# A minibinder on the strand edge of a heat-shock protein

The starting design was a minibinder of 65 residues, modelled with one of its strands lying along a strand of its target. That target was a heat-shock protein, or possibly one domain of it, from an unclassified Candidatus Omnitrophota organism.

Target sequence: MWRFIMENEILKPTVCPNVLVKHDDKNEGLDVEVDLPAVDKNKIDLTLGESGFCVYAERDDEKYEGCFHLAHLVNKNKAKAKYENGLLKFNVPFKESIKEKNIRIE

Starting binder: RRFTNPVLLSKKSDDKNYIYELKVKDEETGEYVYVVVRIPKDTKYPYYVVEVEGGSVIIPKYLLN

This is the structural model for those sequences.
């Protein structure tokens, strides 16, 4: 009799977070903002690839999940992220060319 | 600044990319802005972040096919 009251769990809906992307002030990379209102920053999972990123986060009543293509190749190893006021913010530099510019003249 | 209501206007391709012409609604002005986007045919990401003047818009891959 008493056990059926404890079995009513409500599954959290999963939603795609909003994302804003802009070139940084020096045009050397991208500034990215992800709307993650009222999440625990210790439960944010941000994974970066060369051409996109995935974010997962959780709050009491919702899960956030999304994987997003970026229009630029980026240096995934140099990203730095901060969460404040319900916004996950990170900068990621563009992938640099290693091409040499010194031209031999014979 | 937020952009919504993406509408696909044309779809072309080359050997590596789809090339989409879209219009998107600027939520601040209520007017549409036109953009051209190049997306790799082999991308695994289900959402595209498309840059527009003053912001960006999320385009789900399923809207483009």
């Amino acid at each position: 009799m008493w056990r059926f009251i404890m079995e009513n769990e409500i599954l959290k809906p999963t939603v795609c977070p909003n994302v804003l992307v802009k070139h940084d002030d020096k045009n050397e990379g991208l500034d990215v903002e992800v709307d993650l209102p009222a999440v625990d920053k210790n439960k944010i999972d941000l994974t970066l690839g060369e051409s996109g990123f995935c974010v997962y986060a959780e709050r009491d009543d919702e899960k956030y999940e999304g994987c997003f293509h970026l229009a630029h190749l980026v240096n995934k190893n140099k990203a730095k992220a901060k969460y404040e006021n319900g916004l996950l913010k990170f900068n990621v530099p563009f992938k640099e060319s290693i091409k040499e510019k010194n031209i031999r003249i014979e | 600044r937020r952009f919504t209501n993406p509408v696909l206007l044309s779809k072309k391709s080359d050997d590596k990319n789809y090339i989409y012409e879209l219009k998107v609604k600027d939520e601040e002005t209520g007017e549409y802005v036109y953009v051209v986007v190049r997306i790799p045919k082999d991308t695994k990401y289900p959402y595209y972040v498309v840059e527009v003047e003053g912001g960006s818009v999320i385009i789900p891959k399923y809207l483009l096919n």

On the binder's strand 4, Y47 and V49 made backbone hydrogen bonds to the target's C67 and H69. Their side chains, along with I58 on strand 5, covered the target's F68 and nearby residues. At one end of the site, the binder's Y45 lay over the target's G52 and C67 to H69. At the other, the binder's E51 hydrogen-bonded to the target's H23 and H72.

All structures here were computed, and every effect on binding reflects a prediction model's judgment of the interface, with nothing measured. Each variant added one swap to the working design, meaning the best design up to that point.

## Strand 4 and the loop leading into it

Due to E51R, the predicted interaction was severely undermined. The binder's glutamate had hydrogen-bonded to the target's H23 and H72, and with arginine the model could not place the binder reliably. Arginine is longer, positively charged and a hydrogen-bond donor, so it was probably a poor substitute for a carboxylate facing histidines.

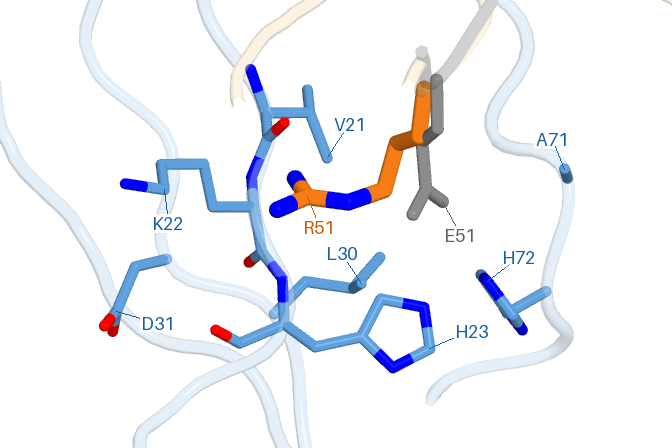
E51R laid onto the earlier pose near the target's H23 and H72, with the old side chain in gray, the new one in orange and target residues in blue. Here and below, any dashes link polar atoms that lie close in one sampled model; the description keeps to bonds found in a majority of the models.

When the binder underwent Y45F, its complex was predicted to form more readily. Removing the hydroxyl from this loop residue kept the ring against the target's G52, C67, F68 and H69, while the contact with S51 disappeared. The binder's T43 also took over from P40 in touching H69. The tyrosine hydroxyl had no evident hydrogen-bond partner on the target, so a plain hydrophobic ring may have suited the surface better. Y45F joined the working design.

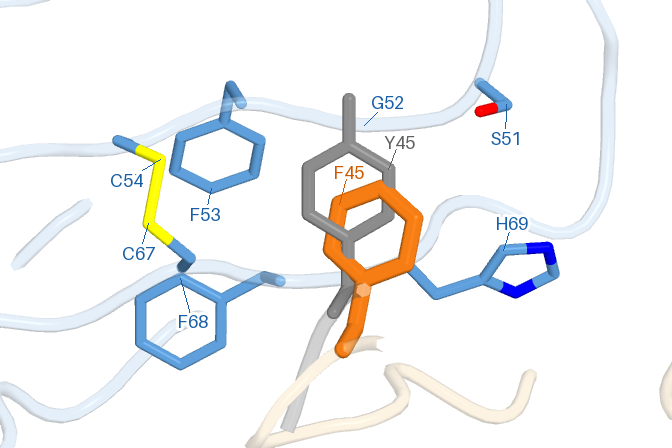
Y45F beside the target's S51, G52, C67, F68 and H69.

As a variant of that new working design, Y47V was a far weaker predicted binder. The tyrosine had rested against the target's C16, G66 and F68 while its backbone paired with C67 and H69. Valine left no trustworthy binding arrangement. It is normally comfortable in a strand, so the likelier problem was the loss of the ring's reach and surface.

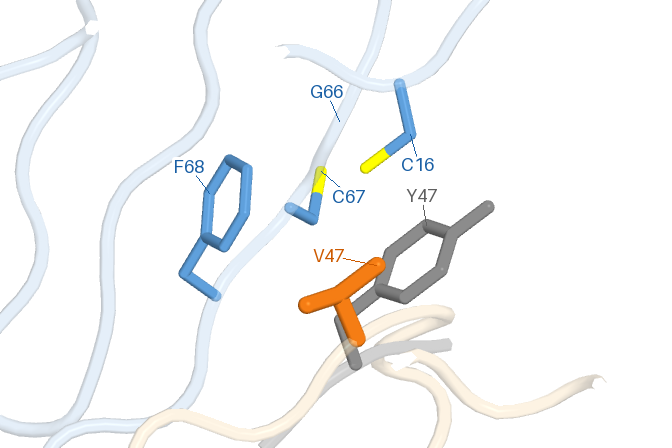
Y47V with the target's C16, G66, C67 and F68.

If E51K were made, binding would probably be badly compromised. Lysine put a positive amine where the binder's carboxylate had met the target's H23 and H72, and no dependable pose emerged. Like arginine, it cannot accept hydrogen bonds through its charged tip, which may be what these histidines required.

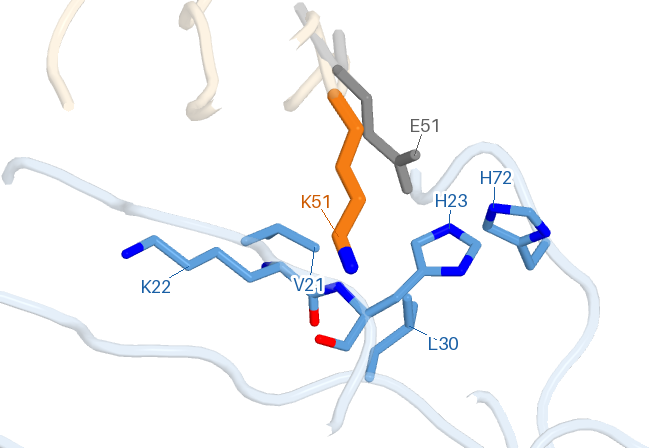
E51K laid onto the earlier pose, near the target's V21, H23 and H72.

## The N-terminus and the histidine pair

Think of R2I as a major downgrade to predicted binding. In the working design, this arginine near the binder's N-terminus touched the target's N18 and formed a salt bridge with D35. Isoleucine made no lasting contact, and the binder shifted on the target. A short hydrocarbon side chain plausibly had little to offer these polar neighbours, though the shift made it hard to blame any one lost interaction.

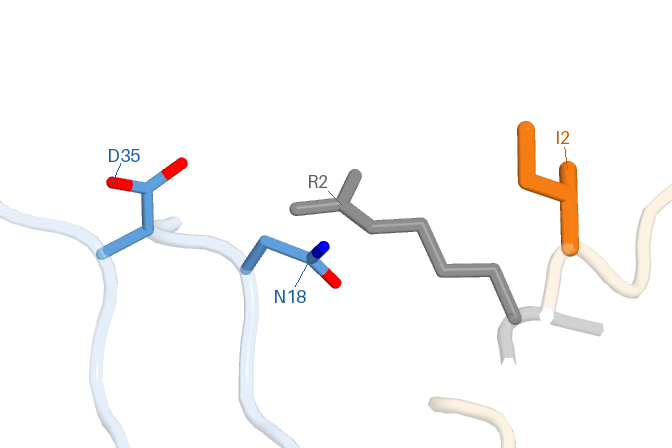
R2I with the target's N18 and D35.

The binder with E51S was a much weaker predicted hit than the working design, and its position on the target became uncertain. Serine can hydrogen-bond, but it is uncharged and probably too short to reach the target's H23 and H72 as glutamate had. Added positive charge therefore could not be the whole explanation at this position.

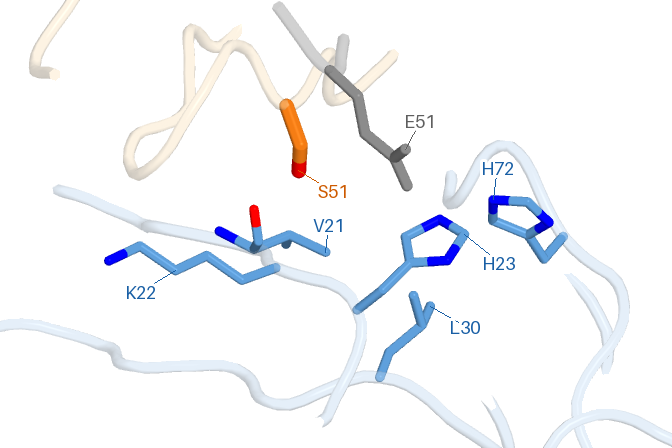
E51S laid onto the earlier pose, near the target's H23, L30 and H72.

Due to E51R, tried again now that the binder carried F45, the modelled interaction was once more drastically weakened. No credible pose replaced the one in which glutamate bonded to the target's H23 and H72. The phenylalanine at the other end of the site evidently could not compensate.

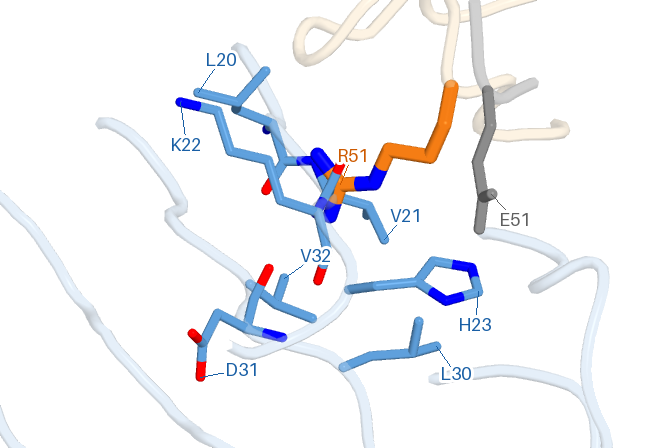
E51R laid onto the earlier pose, beside the target's V21, K22, H23 and L30.

## Around the target's F68 and H69

With V49I, the complex was expected to form more readily. In the working design, the binder's valine touched the target's V21 and F68. Isoleucine kept both, reached V19 and F53 as well, and preserved the backbone hydrogen bond to H69. Its extra carbon seemed to fill this hydrophobic patch more completely while retaining the branched shape that strands favor.

The salt bridge between the binder's R2 and the target's D35 dropped out in this variant, which suggested that the bridge itself was dispensable. V49I was carried forward alongside Y45F.

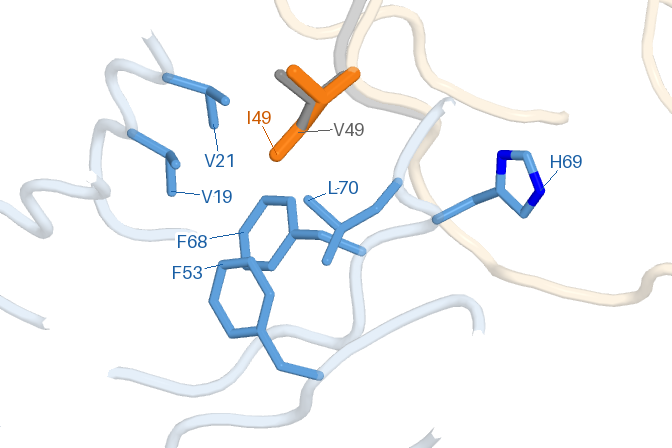
V49I among the target's V19, V21, F53 and F68.

As a variant of the updated design, T43L was predicted to bind far more weakly. Both threonine and leucine touched the target's H69, so the contacts did not explain the drop. One possibility is that the binder's loop needed a small or polar residue here to hold its shape.

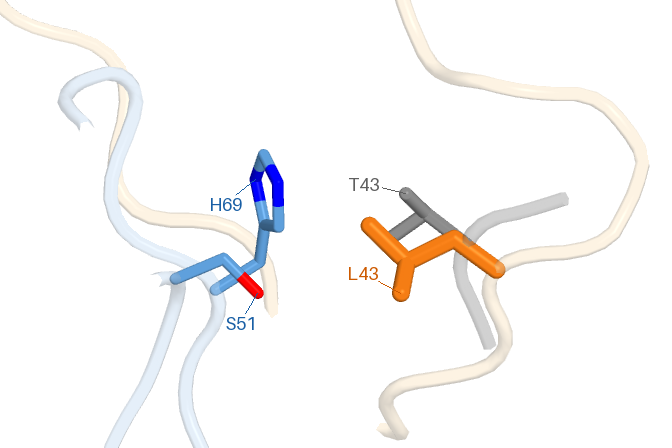
T43L near the target's S51 and H69.

If F45L were made, binding would be expected to suffer greatly. The binder's phenylalanine had spread across the target's G52, C67, F68 and H69, whereas leucine gave no convincing docked structure. Hydrophobicity alone appeared insufficient. Glycine has no side chain, so the surface at G52 may suit a flat ring better than a branched group.

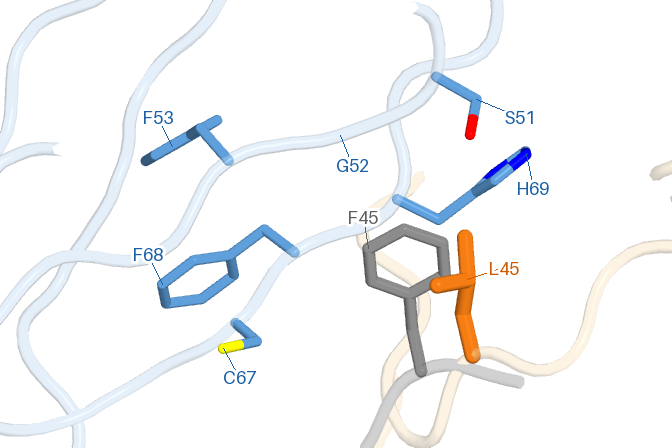
F45L laid onto the earlier pose, by the target's G52, C67, F68 and H69.

## The C-terminus and the middle of strand 4

Think of N65Q as an upgrade to predicted binding. The swap lengthened the binder's last side chain by one methylene and kept its amide. Neither asparagine nor glutamine made a persistent contact with the target, so the contacts offered no reason for the gain. N65Q became part of the working design.

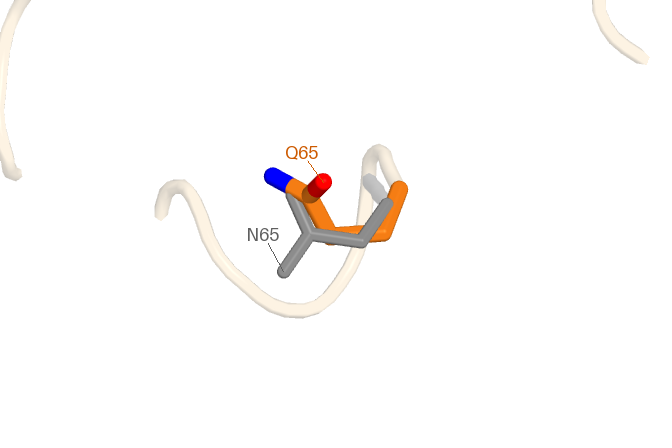
N65Q, with no target residue close enough to be drawn.

The binder with Y48V came out as a far weaker predicted hit than the working design. Valine still touched the target's H69, as tyrosine had. New contacts even appeared between the binder's P40, F45 and Y47 and the target's H69, S51 and C67, respectively. A longer list of contacts did not mean a better interface. The tyrosine ring may have covered the histidine better or supported the binder's own fold.

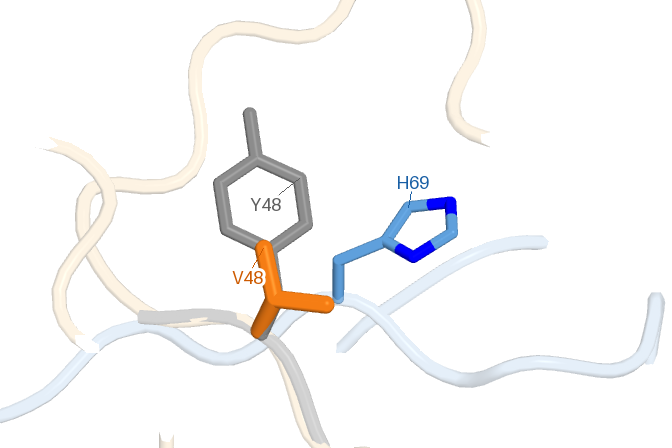
Y48V beside the target's H69.

Due to Y47N, the computed interaction was sharply weakened. Asparagine retained the backbone pairing with the target's C67 and H69, still touched F68, and added a hydrogen bond to the backbone of C67. It lost tyrosine's contact with C16, however. As with valine, the smaller side chain probably covered too little of the target, and the new polar bond did not make up the difference.

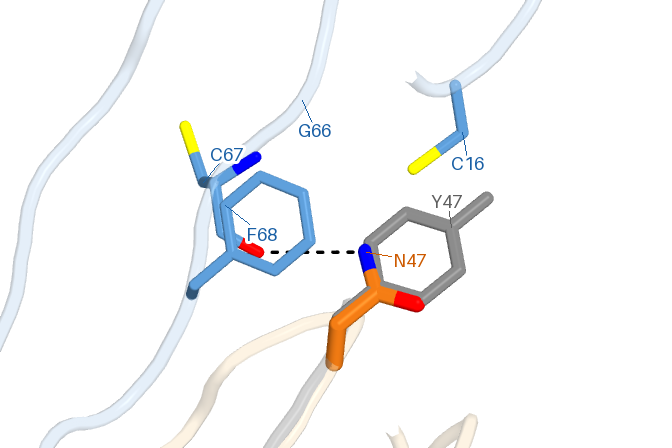
Y47N with the target's C16, C67 and F68.

When the binder underwent E51D, the complex was predicted to form much less readily. Glutamate had by now been modelled against the target's A71 as well as bonding to H23 and H72, but aspartate yielded no reliable placement. This swap kept the negative charge and removed just one methylene. Together with the arginine, lysine and serine results, it suggested that the site needed a carboxylate held at the right distance.

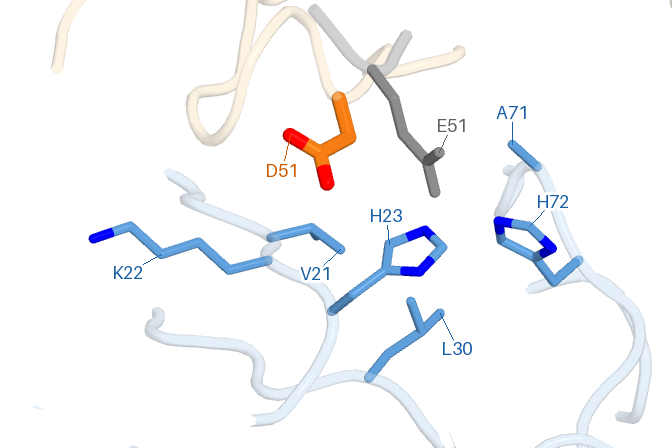
E51D laid onto the earlier pose, near the target's H23, A71 and H72.

## Strand 5 and the aromatic positions

As a variant of the working design, S56Y was a much poorer predicted binder. The serine, on the binder's strand 5, had nestled against the target's V21 and hydrogen-bonded to its backbone. Tyrosine gave up that bond, touched V21, K22, H23 and L30, and formed hydrogen bonds with H23 and H72.

Meanwhile, the binder's I49 lost contact with the target's V19, and its I58 with N18. The large ring may have pried the neighbouring surfaces apart, or competed with the binder's E51 for the same histidines.

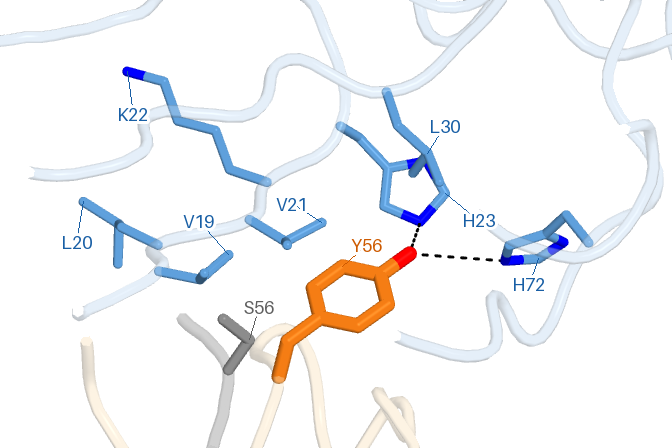
S56Y among the target's V21, K22, H23, L30 and H72.

If F45S were made, binding would probably be heavily impaired. Serine removed the ring that had covered the target's G52, C67, F68 and H69, and the model no longer settled on a pose. With both a small polar residue and leucine faring poorly, an aromatic face looked like the important feature.

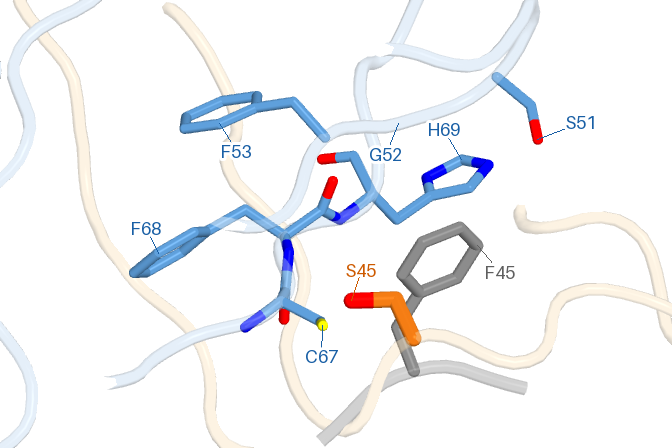
F45S laid onto the earlier pose, by the target's G52, C67, F68 and H69.

Think of Y47W as a steep downgrade to modelled binding. Tyrosine had fitted against the target's C16 and F68 while holding the strand pairing, but tryptophan left the binder's placement unresolved. Its fused rings may have been too wide for the space. Since valine and asparagine had also fared badly, this position seemed to need a particular size and shape.

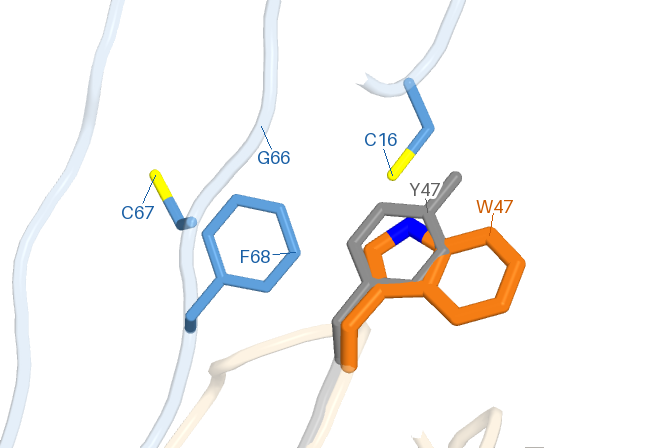
Y47W with the target's C16, G66, C67 and F68.

The binder with F45L, retested now that Q65 was present, was again a far weaker predicted hit. Replacing the ring over the target's G52 and C67 to H69 once more left no believable pose, supporting the inference that leucine could not stand in for an aromatic residue.

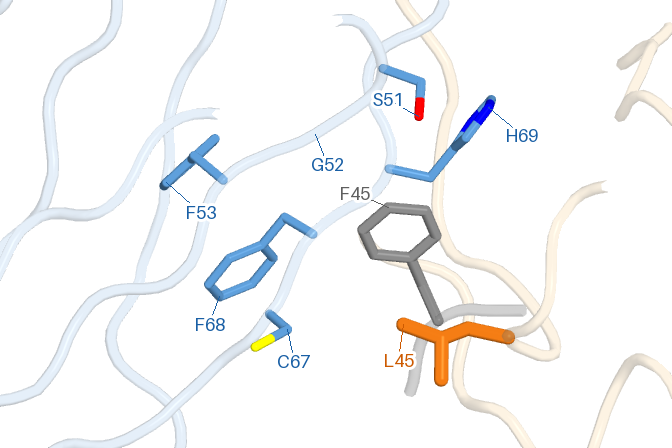
F45L laid onto the earlier pose, near the target's S51, G52, C67 and H69.

## The assembled interface

The best design overall combined Y45F, V49I and N65Q. Its predicted binding was far better than that of the starting design, and its interface was modelled with confidence.

Final binder: RRFTNPVLLSKKSDDKNYIYELKVKDEETGEYVYVVVRIPKDTKFPYYIVEVEGGSVIIPKYLLQ

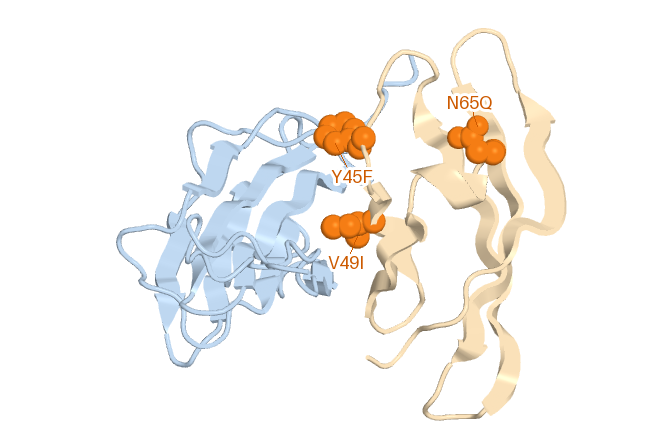
The whole final complex, with the target in pale blue, the binder in pale orange and side chains that differ from the start as orange spheres.

## What this target wants

The predictions favored a binder strand paired with the backbone of the target's C67 and H69, with closely fitted side chains around it. Binder position 45 did best as phenylalanine lying over the target's G52 and C67 to H69. Position 47 favored tyrosine against C16 and F68, and position 49 favored isoleucine in the patch formed by V19, V21, F53 and F68. The binder's I58 also covered V19 and F68, though it was never varied.

At the polar end, the models preferred glutamate at binder position 51 for the target's H23 and H72, and a small serine at 56 for the backbone of V21. They also favored keeping the binder's R2, T43 and Y48 and adopting Q65, for less clear reasons.

The changes to avoid, by these predictions, were a non-aromatic residue at 45, a smaller or bulkier one at 47, a shorter or positive one at 51, and a large ring at 56. Extra contacts were favored when they filled the hydrophobic patch and left the strand pairing and surrounding fit intact.